Designing a nanobody against a sensor histidine kinase

The binder covers a patch of strands and adjoining loops on a sensor histidine kinase from Paenibacillus macerans, where charged side chains lie among uncharged ones. All structures and binding effects described here are computed predictions, not measurements.

Target: MLVCLSTTLQYTVKNKRELVAFGDDIAWLKSYLHIMEQRYCGVFEARYELDLIPPDCKVPKMFLQPIVENAIIHGFALRTSGGLLRITGHEAEGALVFTVEDNGQGMDEETLASALNPEAPGVGMANVLNRIKLLYGEAYGVKSRSARDQGTRVTVRLPKRT

Starting nanobody: QVQLAESGGGLVQPGGSLRLSCSASGGIIYPYTEGWYRQAPGKQRELVASIYPSPNGATNYADSVKGRFTISRDNVEKRVYLEMNNLKPEDTAVYYCNADDGWDEYWGQGTQVTVSS

Modelled complex:
């Protein structure tokens, strides 16, 4: 727990409860992913479809970071090229819905269930889920879908707030 | 409210063919998977075929239909099809369209397929 949380936060100031404008947060994420594309020697590329999200909406600072890190580190671990990381967002029924989708190795049902356990190794997604539940309640959160060799989609649902 | 609707069911003789179609109304679904399930009287609902939308486009089939059924998707029309060839009496069932967007699952009301001589 503390190691995974520390790794997620080592990059930033210790303001993990801070709400920020989405436009600022996504600009940071895009810069981070550009660096990671270079570090991984073109194993993957990131694509964004986020035009439908108002940039002044408030989101938890760096809420997508652990999710994209999991996709890169675990989803593309065995891939040498052709990796695609798609980050999309839209509105649905008064909520913001974000997806992080990779075409990586994926997980079977048993492995996916373990990855969402907050007491297991690799707890980055569980930490994001817990933060969102603490801030906004049970109507919001994180869900994942995965299948072996079909990649993983992580879906984040937040309230729309400015 | 987003709803799925199936069409193309009916009565056909053994060895015949049918094409099922599915589309959404009342909104847009951003699917992670789409598929067809079937349920015969007195049996549990079973997966027939599934498809992962682009870019991968991977498909999966139940063993009982491999080589006879083909799932496909028209990404422009956002419709999912099931081509059913060489139909057998054991294919008789209600066929349901399904989509999973990563948060919710959506189901159609079903369309009857009857294979009888």
């Amino acid at each position: 727990m503390l190691v995974c949380l520390s790794t997620t936060l080592q990059y930033t100031v210790k303001n993990k409860r801070e709400l920020v404008a989405f436009g600022d947060d996504i600009a940071w994420l895009k810069s981070y992913l550009h660096i990671m594309e270079q570090r991984y020697c073109g194993v993957f590329e990131a694509r964004y479809e986020l035009d439908l999200i108002p940039p002044d909406c408030k989101v938890p600072k760096m809420f997508l970071q652990p999710i994209v890190e999991n996709a890169i580190i675990h989803g593309f671990a065995l891939r040498t090229s052709g990796g695609l990381l798609r980050i999309t967002g839209h509105e649905a029924e008064g909520a913001l819905v974000f997806t992080v989708e990779d075409n990586g190795q994926g997980m079977d049902e048993e492995t996916l269930a373990s990855a969402l356990n907050p007491e297991a190794p690799g707890v980055g997604m569980a930490n994001v889920l817990n933060r969102i539940k603490l801030l906004y309640g049970e109507a919001y959160g994180v869900k994942s879908r995965s299948a072996r060799d079909q990649g993983t989609r992580v879906t984040v649902r937040l309230p729309k707030r400015t | 409210q987003v709803q799925l609707a199936e069409s193309g069911g009916g009565l056909v003789q053994p060895g015949g063919s049918l094409r099922l179609s599915c589309s959404a109304s009342g909104g847009i679904i951003y699917p992670y998977t789409e598929g067809w399930y079937r349920q015969a009287p007195g049996k549990q609902r079973e997966l027939v075929a599934s498809i992962y939308p682009s870019p991968n486009g991977a498909t999966n089939y139940a063993d009982s239909v491999k080589g006879r059924f083909t799932i496909s998707r028209d990404n422009v029309e956002k419709r999912v099809y099931l081509e059913m060839n060489n139909l057998k009496p054991e294919d008789t069932a209600v066929y349901y369209c399904n989509a999973d967007d990563g948060w919710d699952e959506y189901w159609g009301q079903g369309t009857q397929v009857t294979v009888s001589s």

Numbering runs sequentially along each chain, not by an antibody scheme. Replacements are always in the binder, and each step is compared with the template, the best design so far.

At the outset, binder Y30 and Y32 in CDR1 lie against target H90 and R145/S146/R153, respectively. Binder Y52 in CDR2 meets target A147 and Q150. In CDR3, D100 pairs with target R145, and W103 covers target G141 to K143, T155 and R157.

Q: Would I29L/Y30D hurt how this binder sticks to the target?

A: No, it is predicted to help, and this becomes the template. Binder position 30 trades its ring contact with target H90 for salt bridges to R86 and R153. An acid plausibly suits these arginines, though the accompanying L29, which like I29 makes no lasting contact, may contribute.

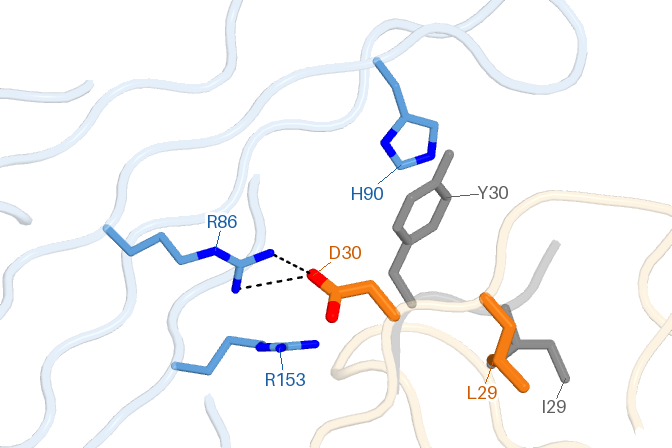
Y30D and I29L near target R86, H90 and R153, with old side chains gray, new ones orange and target residues blue. Here and below, any dashes link polar atoms that lie close in one sampled model; the text goes by what most predictions agree on, which may be fewer bonds.

Q: Can you tell me if Y32F/D100E compromises binding?

A: Yes, predicted binding is compromised, so the template stays. Binder F32 keeps the ring contacts but, lacking a hydroxyl, loses the hydrogen bonds to the backbone of target A147 and G151. Binder E100 still pairs with target R145. The lost bonds may matter, but so may the longer acid.

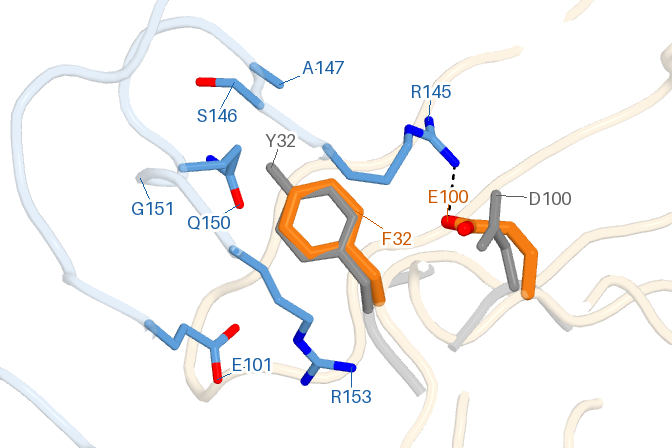
Y32F and D100E near target R145, S146, A147, G151 and R153.

Q: If D30Y/P53L/P55I/A58G went into the binder, would the complex be more or less stable?

A: More stable, by prediction, and all four are carried forward. Where binder P55 had no lasting contact, I55 nestles against target L84, R86 and E101 to N103. Its backbone bonds to target E101, which proline, with no amide hydrogen, cannot do as a donor. Binder S54 and N56 gain hydrogen bonds to target Q150 and the D149 backbone.

Binder Y30 gives up the salt bridges and returns to target H90, L53 only grazes the target, G58 loses a backbone bond to target Q150, and Y32 loses its bonds to the target backbone. The new CDR2 contacts probably outweigh these losses, though no replacement is isolated.

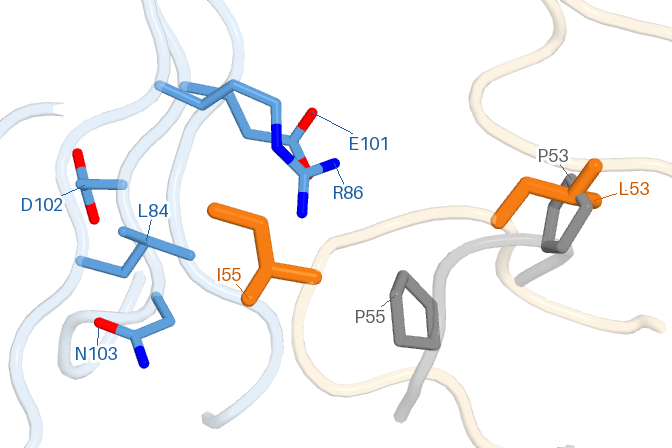
P55I and P53L near target L84, R86 and E101 to N103, with the old binder laid onto the new pose.

Q: Does L53R/S54T damage the interface?

A: No, it likely benefits binding, and the template takes both. In CDR2, R53 makes a backbone hydrogen bond to target R153, while binder Y30 loses its own. Binder T54 bonds to target Q150 just as serine did. These small shifts do not clearly explain the gain.

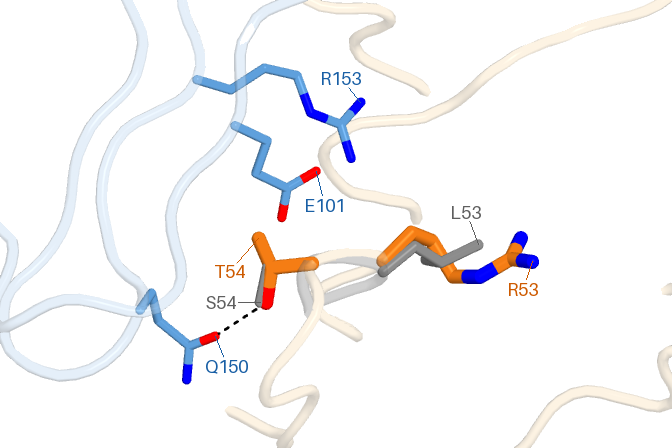
S54T and L53R near target E101, Q150 and R153.

Q: Does Y32S/Y52F/R53G/T54S sacrifice binding strength?

A: Yes, a great deal of predicted strength is lost, and the template stays. Binder S32 only brushes target R153, where tyrosine lay against both R145 and R153. Binder F52 spreads over more of the target, but G53 loses the bond to target R153, and S54 switches from target Q150 to R86 and E101. Removing the ring at 32 is one plausible cause.

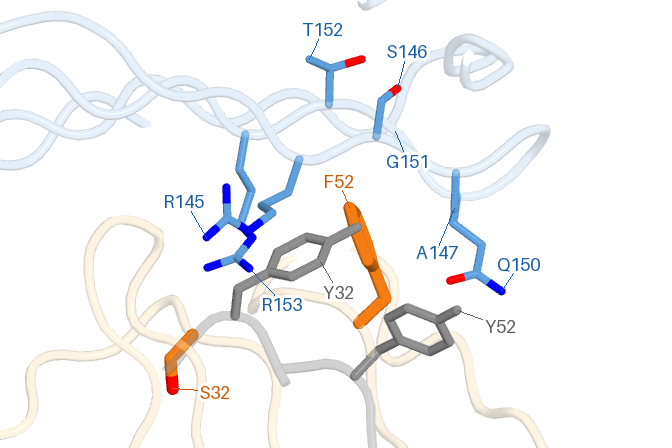
Y52F and Y32S near target R145 to A147, Q150 and R153.

Q: Would Y32Q/G57Y hurt binding?

A: Yes, it is predicted to hurt badly, and neither is kept. Binder Q32 swaps ring contacts for hydrogen bonds to target T99 and R153. In CDR2, Y57 loses glycine's backbone bond to target Q150, and Y52 leaves target A147 and Q150. The loop may need glycine's flexibility, or the new polar contacts may be poor substitutes for a ring.

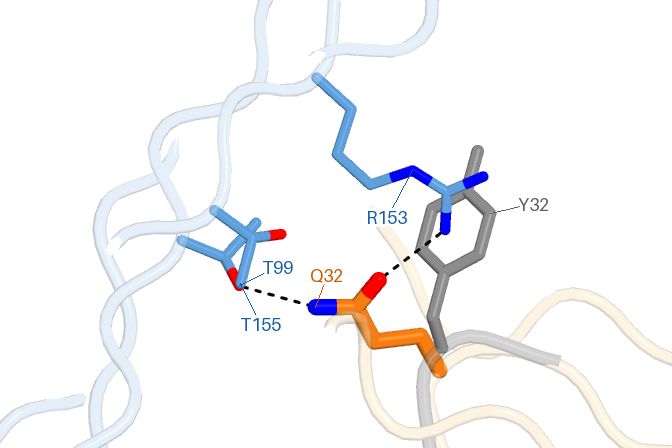
Y32Q near target T99, R153 and T155, with the old binder laid onto the new pose.

Q: Is binding compromised by Y32S/Y52E?

A: Yes, severely in the prediction, so the template stays. Binder S32 again just grazes target R153, and E52 no longer holds target A147 and Q150. Binder P31 and R53 lose their backbone bonds to target R153. The two tyrosines appear to seat the loops with broad surfaces that serine and glutamate lack.

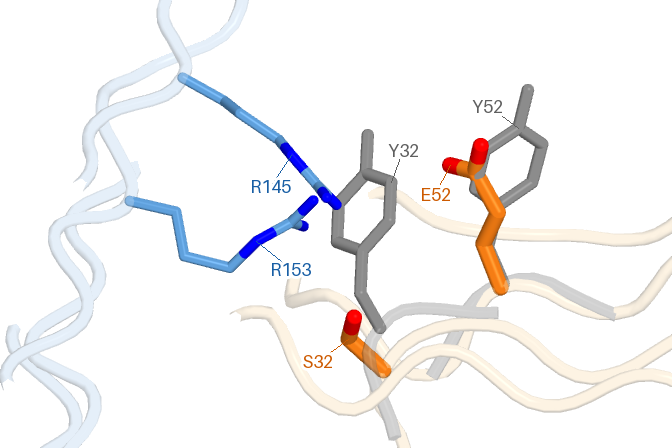
Y32S and Y52E near target R145 and R153, with the old binder laid onto the new pose.

Q: With Y32W/R53K/T54S/D100N, would the complex be more or less stable?

A: Less stable, as modelled, and none is kept. The larger binder W32 adds contact with target S146 and Q150, while K53 and S54 preserve their predecessors' bonds. Neutral binder N100 reduces the salt bridge with target R145 to a hydrogen bond. The lost charge may cost more than the larger ring brings.

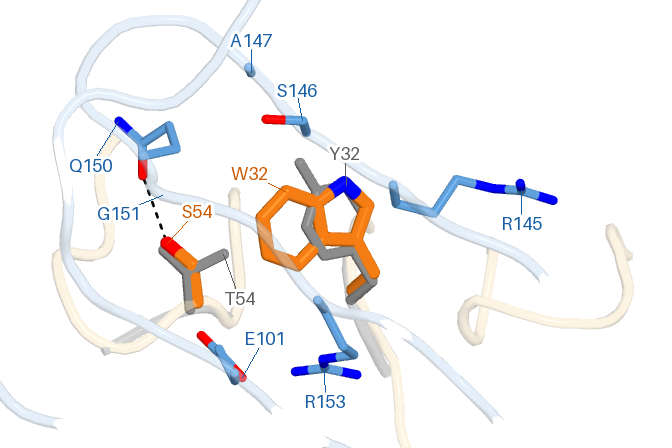
Y32W and T54S near target R145, S146, Q150 and R153.

Q: Would Y32F/Y52N damage the interface?

A: Yes, binding likely suffers greatly, and the template stays. Binder F32 retains target R153 but loses R145, and N52 lets go of target A147 and Q150. As in the step with Y52E, binder P31, R53 and T54 lose hydrogen bonds, suggesting that a ring at 52 supports the surrounding contacts.

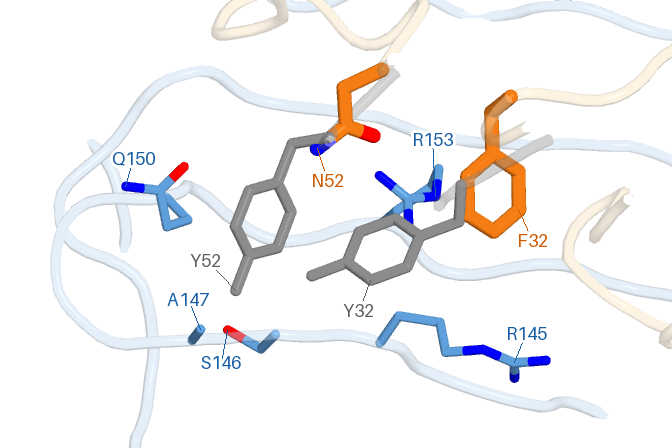
Y32F and Y52N near target R145, A147, Q150 and R153.

Q: Does I55L/D101T/G102D/W103F sacrifice strength?

A: Yes, predicted strength falls, and none is kept. Binder L55 retains isoleucine's contacts, and T101 remains marginal. Binder D102 adds salt bridges to target R145 and R153 and a backbone bond to K143. Binder F103 covers much of tryptophan's patch but loses target Y140 and its own bond to K143. The smaller ring could be responsible, as could a rearrangement that pulls binder Y52 off target A147.

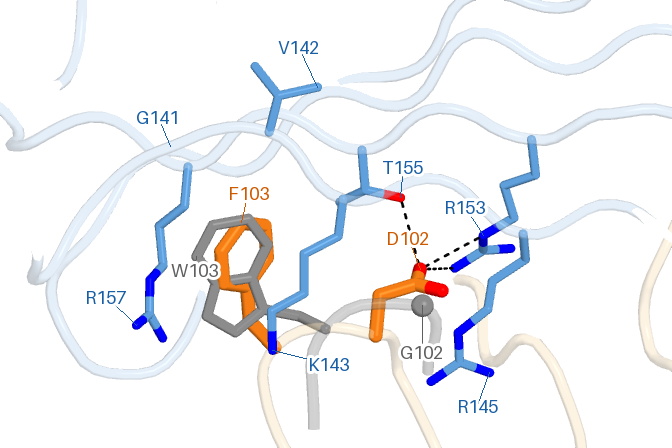
W103F and G102D near target G141 to K143, R145, R153, T155 and R157.

Q: Would R53L/I55V hurt how the binder sticks?

A: Yes, it is expected to hurt, so the template stays. Binder L53 loses the backbone bond to target R153. Binder V55, a carbon shorter than isoleucine, keeps target L84 and N103 but loses R86, E101 and D102. It probably fills this site less well, although the reversal at 53 may also count.

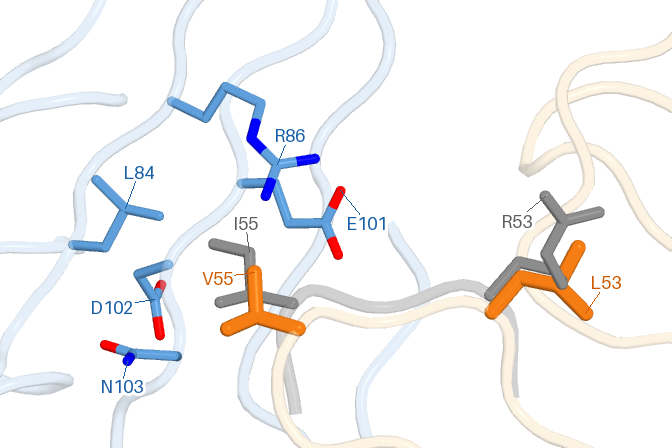
I55V and R53L near target L84, R86 and E101 to N103.

Q: Can you tell me whether T54D/I55R compromises binding?

A: Yes, predicted binding is heavily compromised, and neither is kept. The binder adopts a different pose. Its D54 gives up target Q150 and pairs with R86, but sits close to the like charge of target E49. Binder R55 loses all of isoleucine's lasting contacts, perhaps because a long, charged side chain fits poorly beside target L84 and R86.

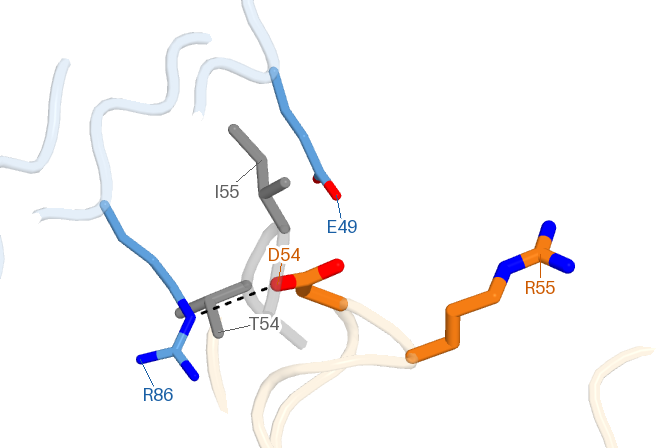
I55R and T54D with target E49 and R86, the old binder laid onto the new pose.

Q: If T54S/I55L went in, would the complex be more or less stable?

A: The prediction is less stable, and the template stays. Binder S54 still bonds to target Q150. Binder L55 this time loses target R86 and the backbone bond to E101. Since leucine kept both earlier, its shape alone cannot explain this. Isoleucine and threonine both branch next to the backbone and may help steady the loop.

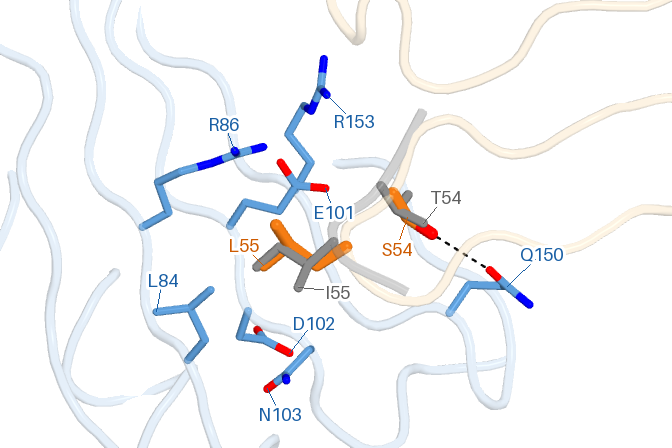
I55L and T54S near target L84, R86, E101 to N103 and Q150.

Q: Does G57P/G102D damage the interface?

A: Yes, binding likely suffers a lot, and neither is kept. Binder P57 loses the backbone bond to target Q150, and binder P31 and R53 lose theirs to target R153. Binder D102, replacing a glycine that only skimmed the surface, again forms salt bridges with target R145 and R153. These evidently fail to compensate, and rigid proline may distort CDR2.

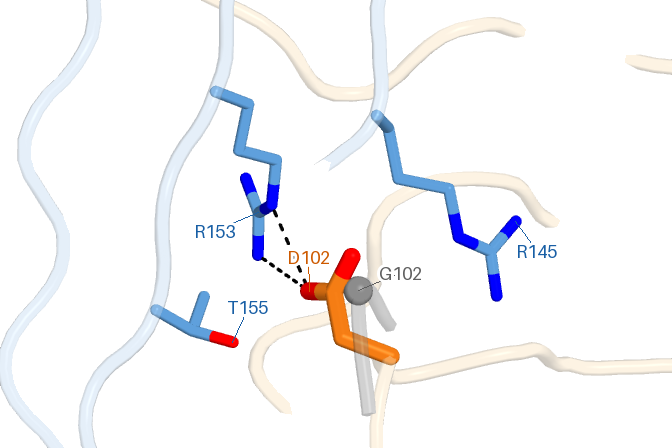
G102D near target R145, R153 and T155.

Q: Does D100G/D101G sacrifice binding strength?

A: Yes, the model gives weaker binding, so the template stays. Binder G100 loses the salt bridge to target R145, while position 101 is peripheral before and after. The missing charge pair is a likely cause, though adjacent glycines may also loosen CDR3.

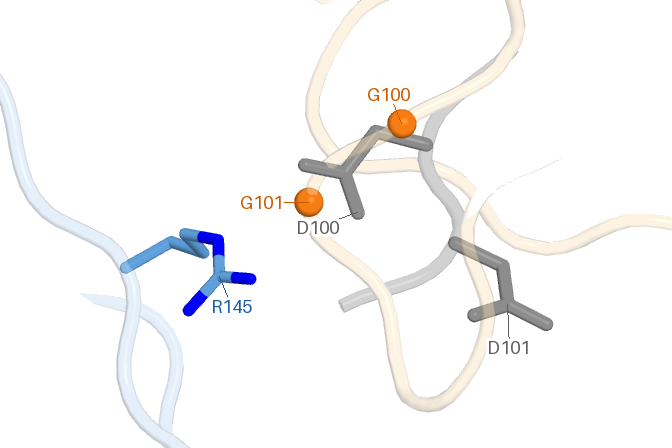
D100G and D101G near target R145.

Q: Would I55Q/G102A hurt binding?

A: Yes, it is predicted to hurt badly, and neither is kept. The binder cannot be placed reliably, so its new contacts are unknown. Glutamine puts a polar group where isoleucine met target L84, and alanine adds bulk near target K143, R145 and T155. Either could disturb the fit.

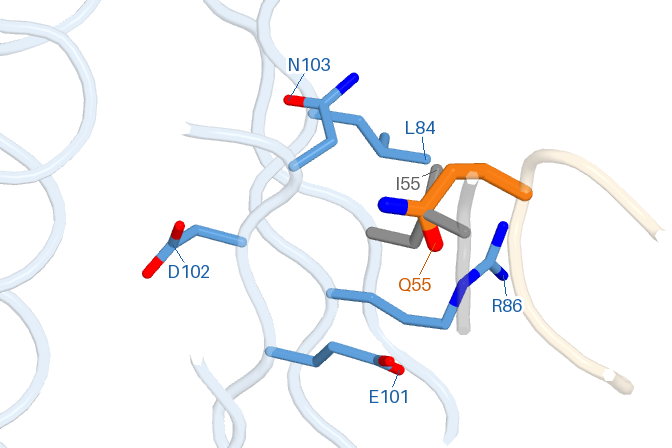
I55Q near target L84, R86 and E101 to N103.

Q: Is binding compromised by D100W/W103Q?

A: Yes, greatly in the prediction, and the template stays. No trustworthy arrangement of the complex emerges. The replacements remove both the acid that paired with target R145 and the broad ring that covered target Y140 to K143, which probably leaves CDR3 without an anchor.

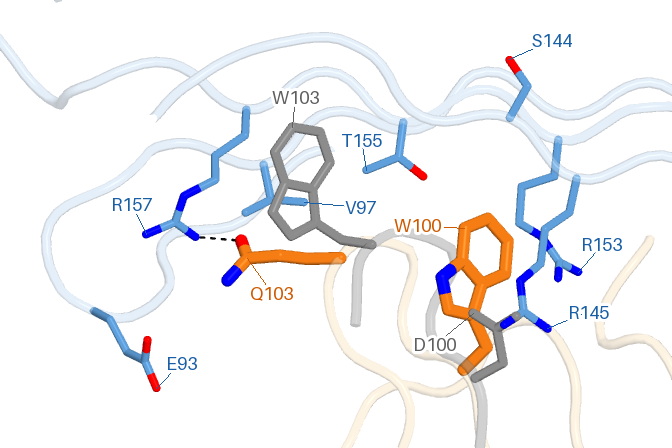
W103Q and D100W with target R145, R153, T155 and R157.

Q: With Y30W/Y32R, would the complex be more or less stable?

A: Far less stable, by prediction, and neither is kept. The binder's position is too uncertain to assign contacts. Arginine at binder 32 might be repelled by target R145 and R153, which tyrosine lay against, and tryptophan at 30 might crowd target H90.

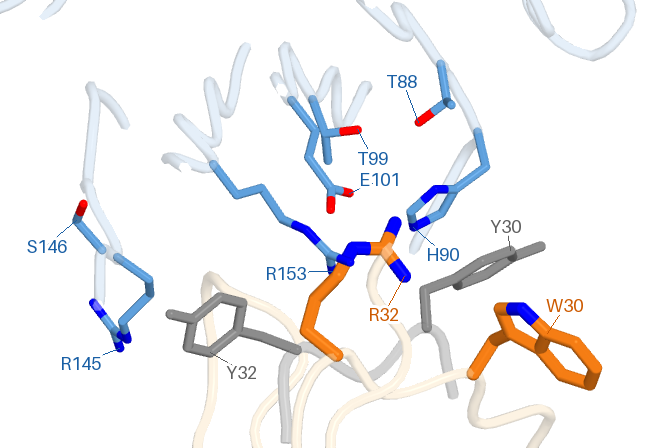
Y32R and Y30W near target H90, R145 and R153, with the variant laid onto the earlier design's pose.

The best design overall is the template from the fourth step, carrying I29L/P53R/S54T/P55I/A58G. It is predicted to bind far better than the start, with a confidently modelled interface.

Final nanobody: QVQLAESGGGLVQPGGSLRLSCSASGGILYPYTEGWYRQAPGKQRELVASIYRTINGGTNYADSVKGRFTISRDNVEKRVYLEMNNLKPEDTAVYYCNADDGWDEYWGQGTQVTVSS

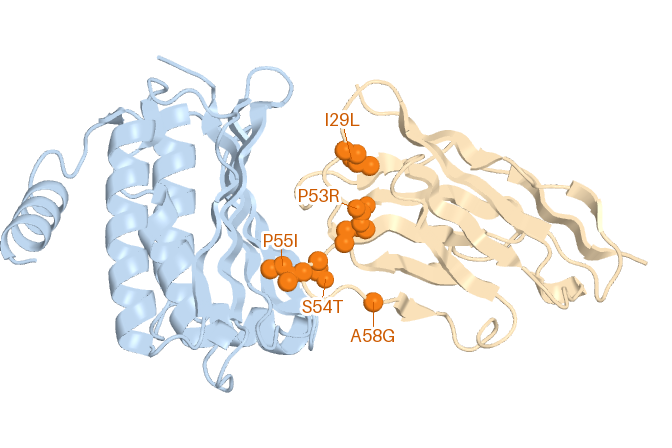
The whole final complex, with the target pale blue, the binder pale orange and side chains that differ from the start as orange spheres.

What does this target want from a binder? Because replacements always came in groups, each preference is an inference. The predictions favor tyrosine at binder 32 against target R145 and R153, a ring at 52 against target A147 and Q150, and tryptophan at 103 over target Y140 to K143, T155 and R157. They favor isoleucine at binder 55 beside target L84, R86 and E101 to N103, and aspartate at binder 100 to pair with target R145. Binder R53, T54 and G57 add hydrogen bonds to target R153 and Q150. At binder 30, both tyrosine and aspartate appear in improved designs.

The predictions disfavor designs that remove the central rings, put polar or charged side chains at binder 55, drop the charge at 100, or replace the glycines at 57 and 102. Extra salt bridges do not reliably improve predicted binding when the surrounding fit is lost.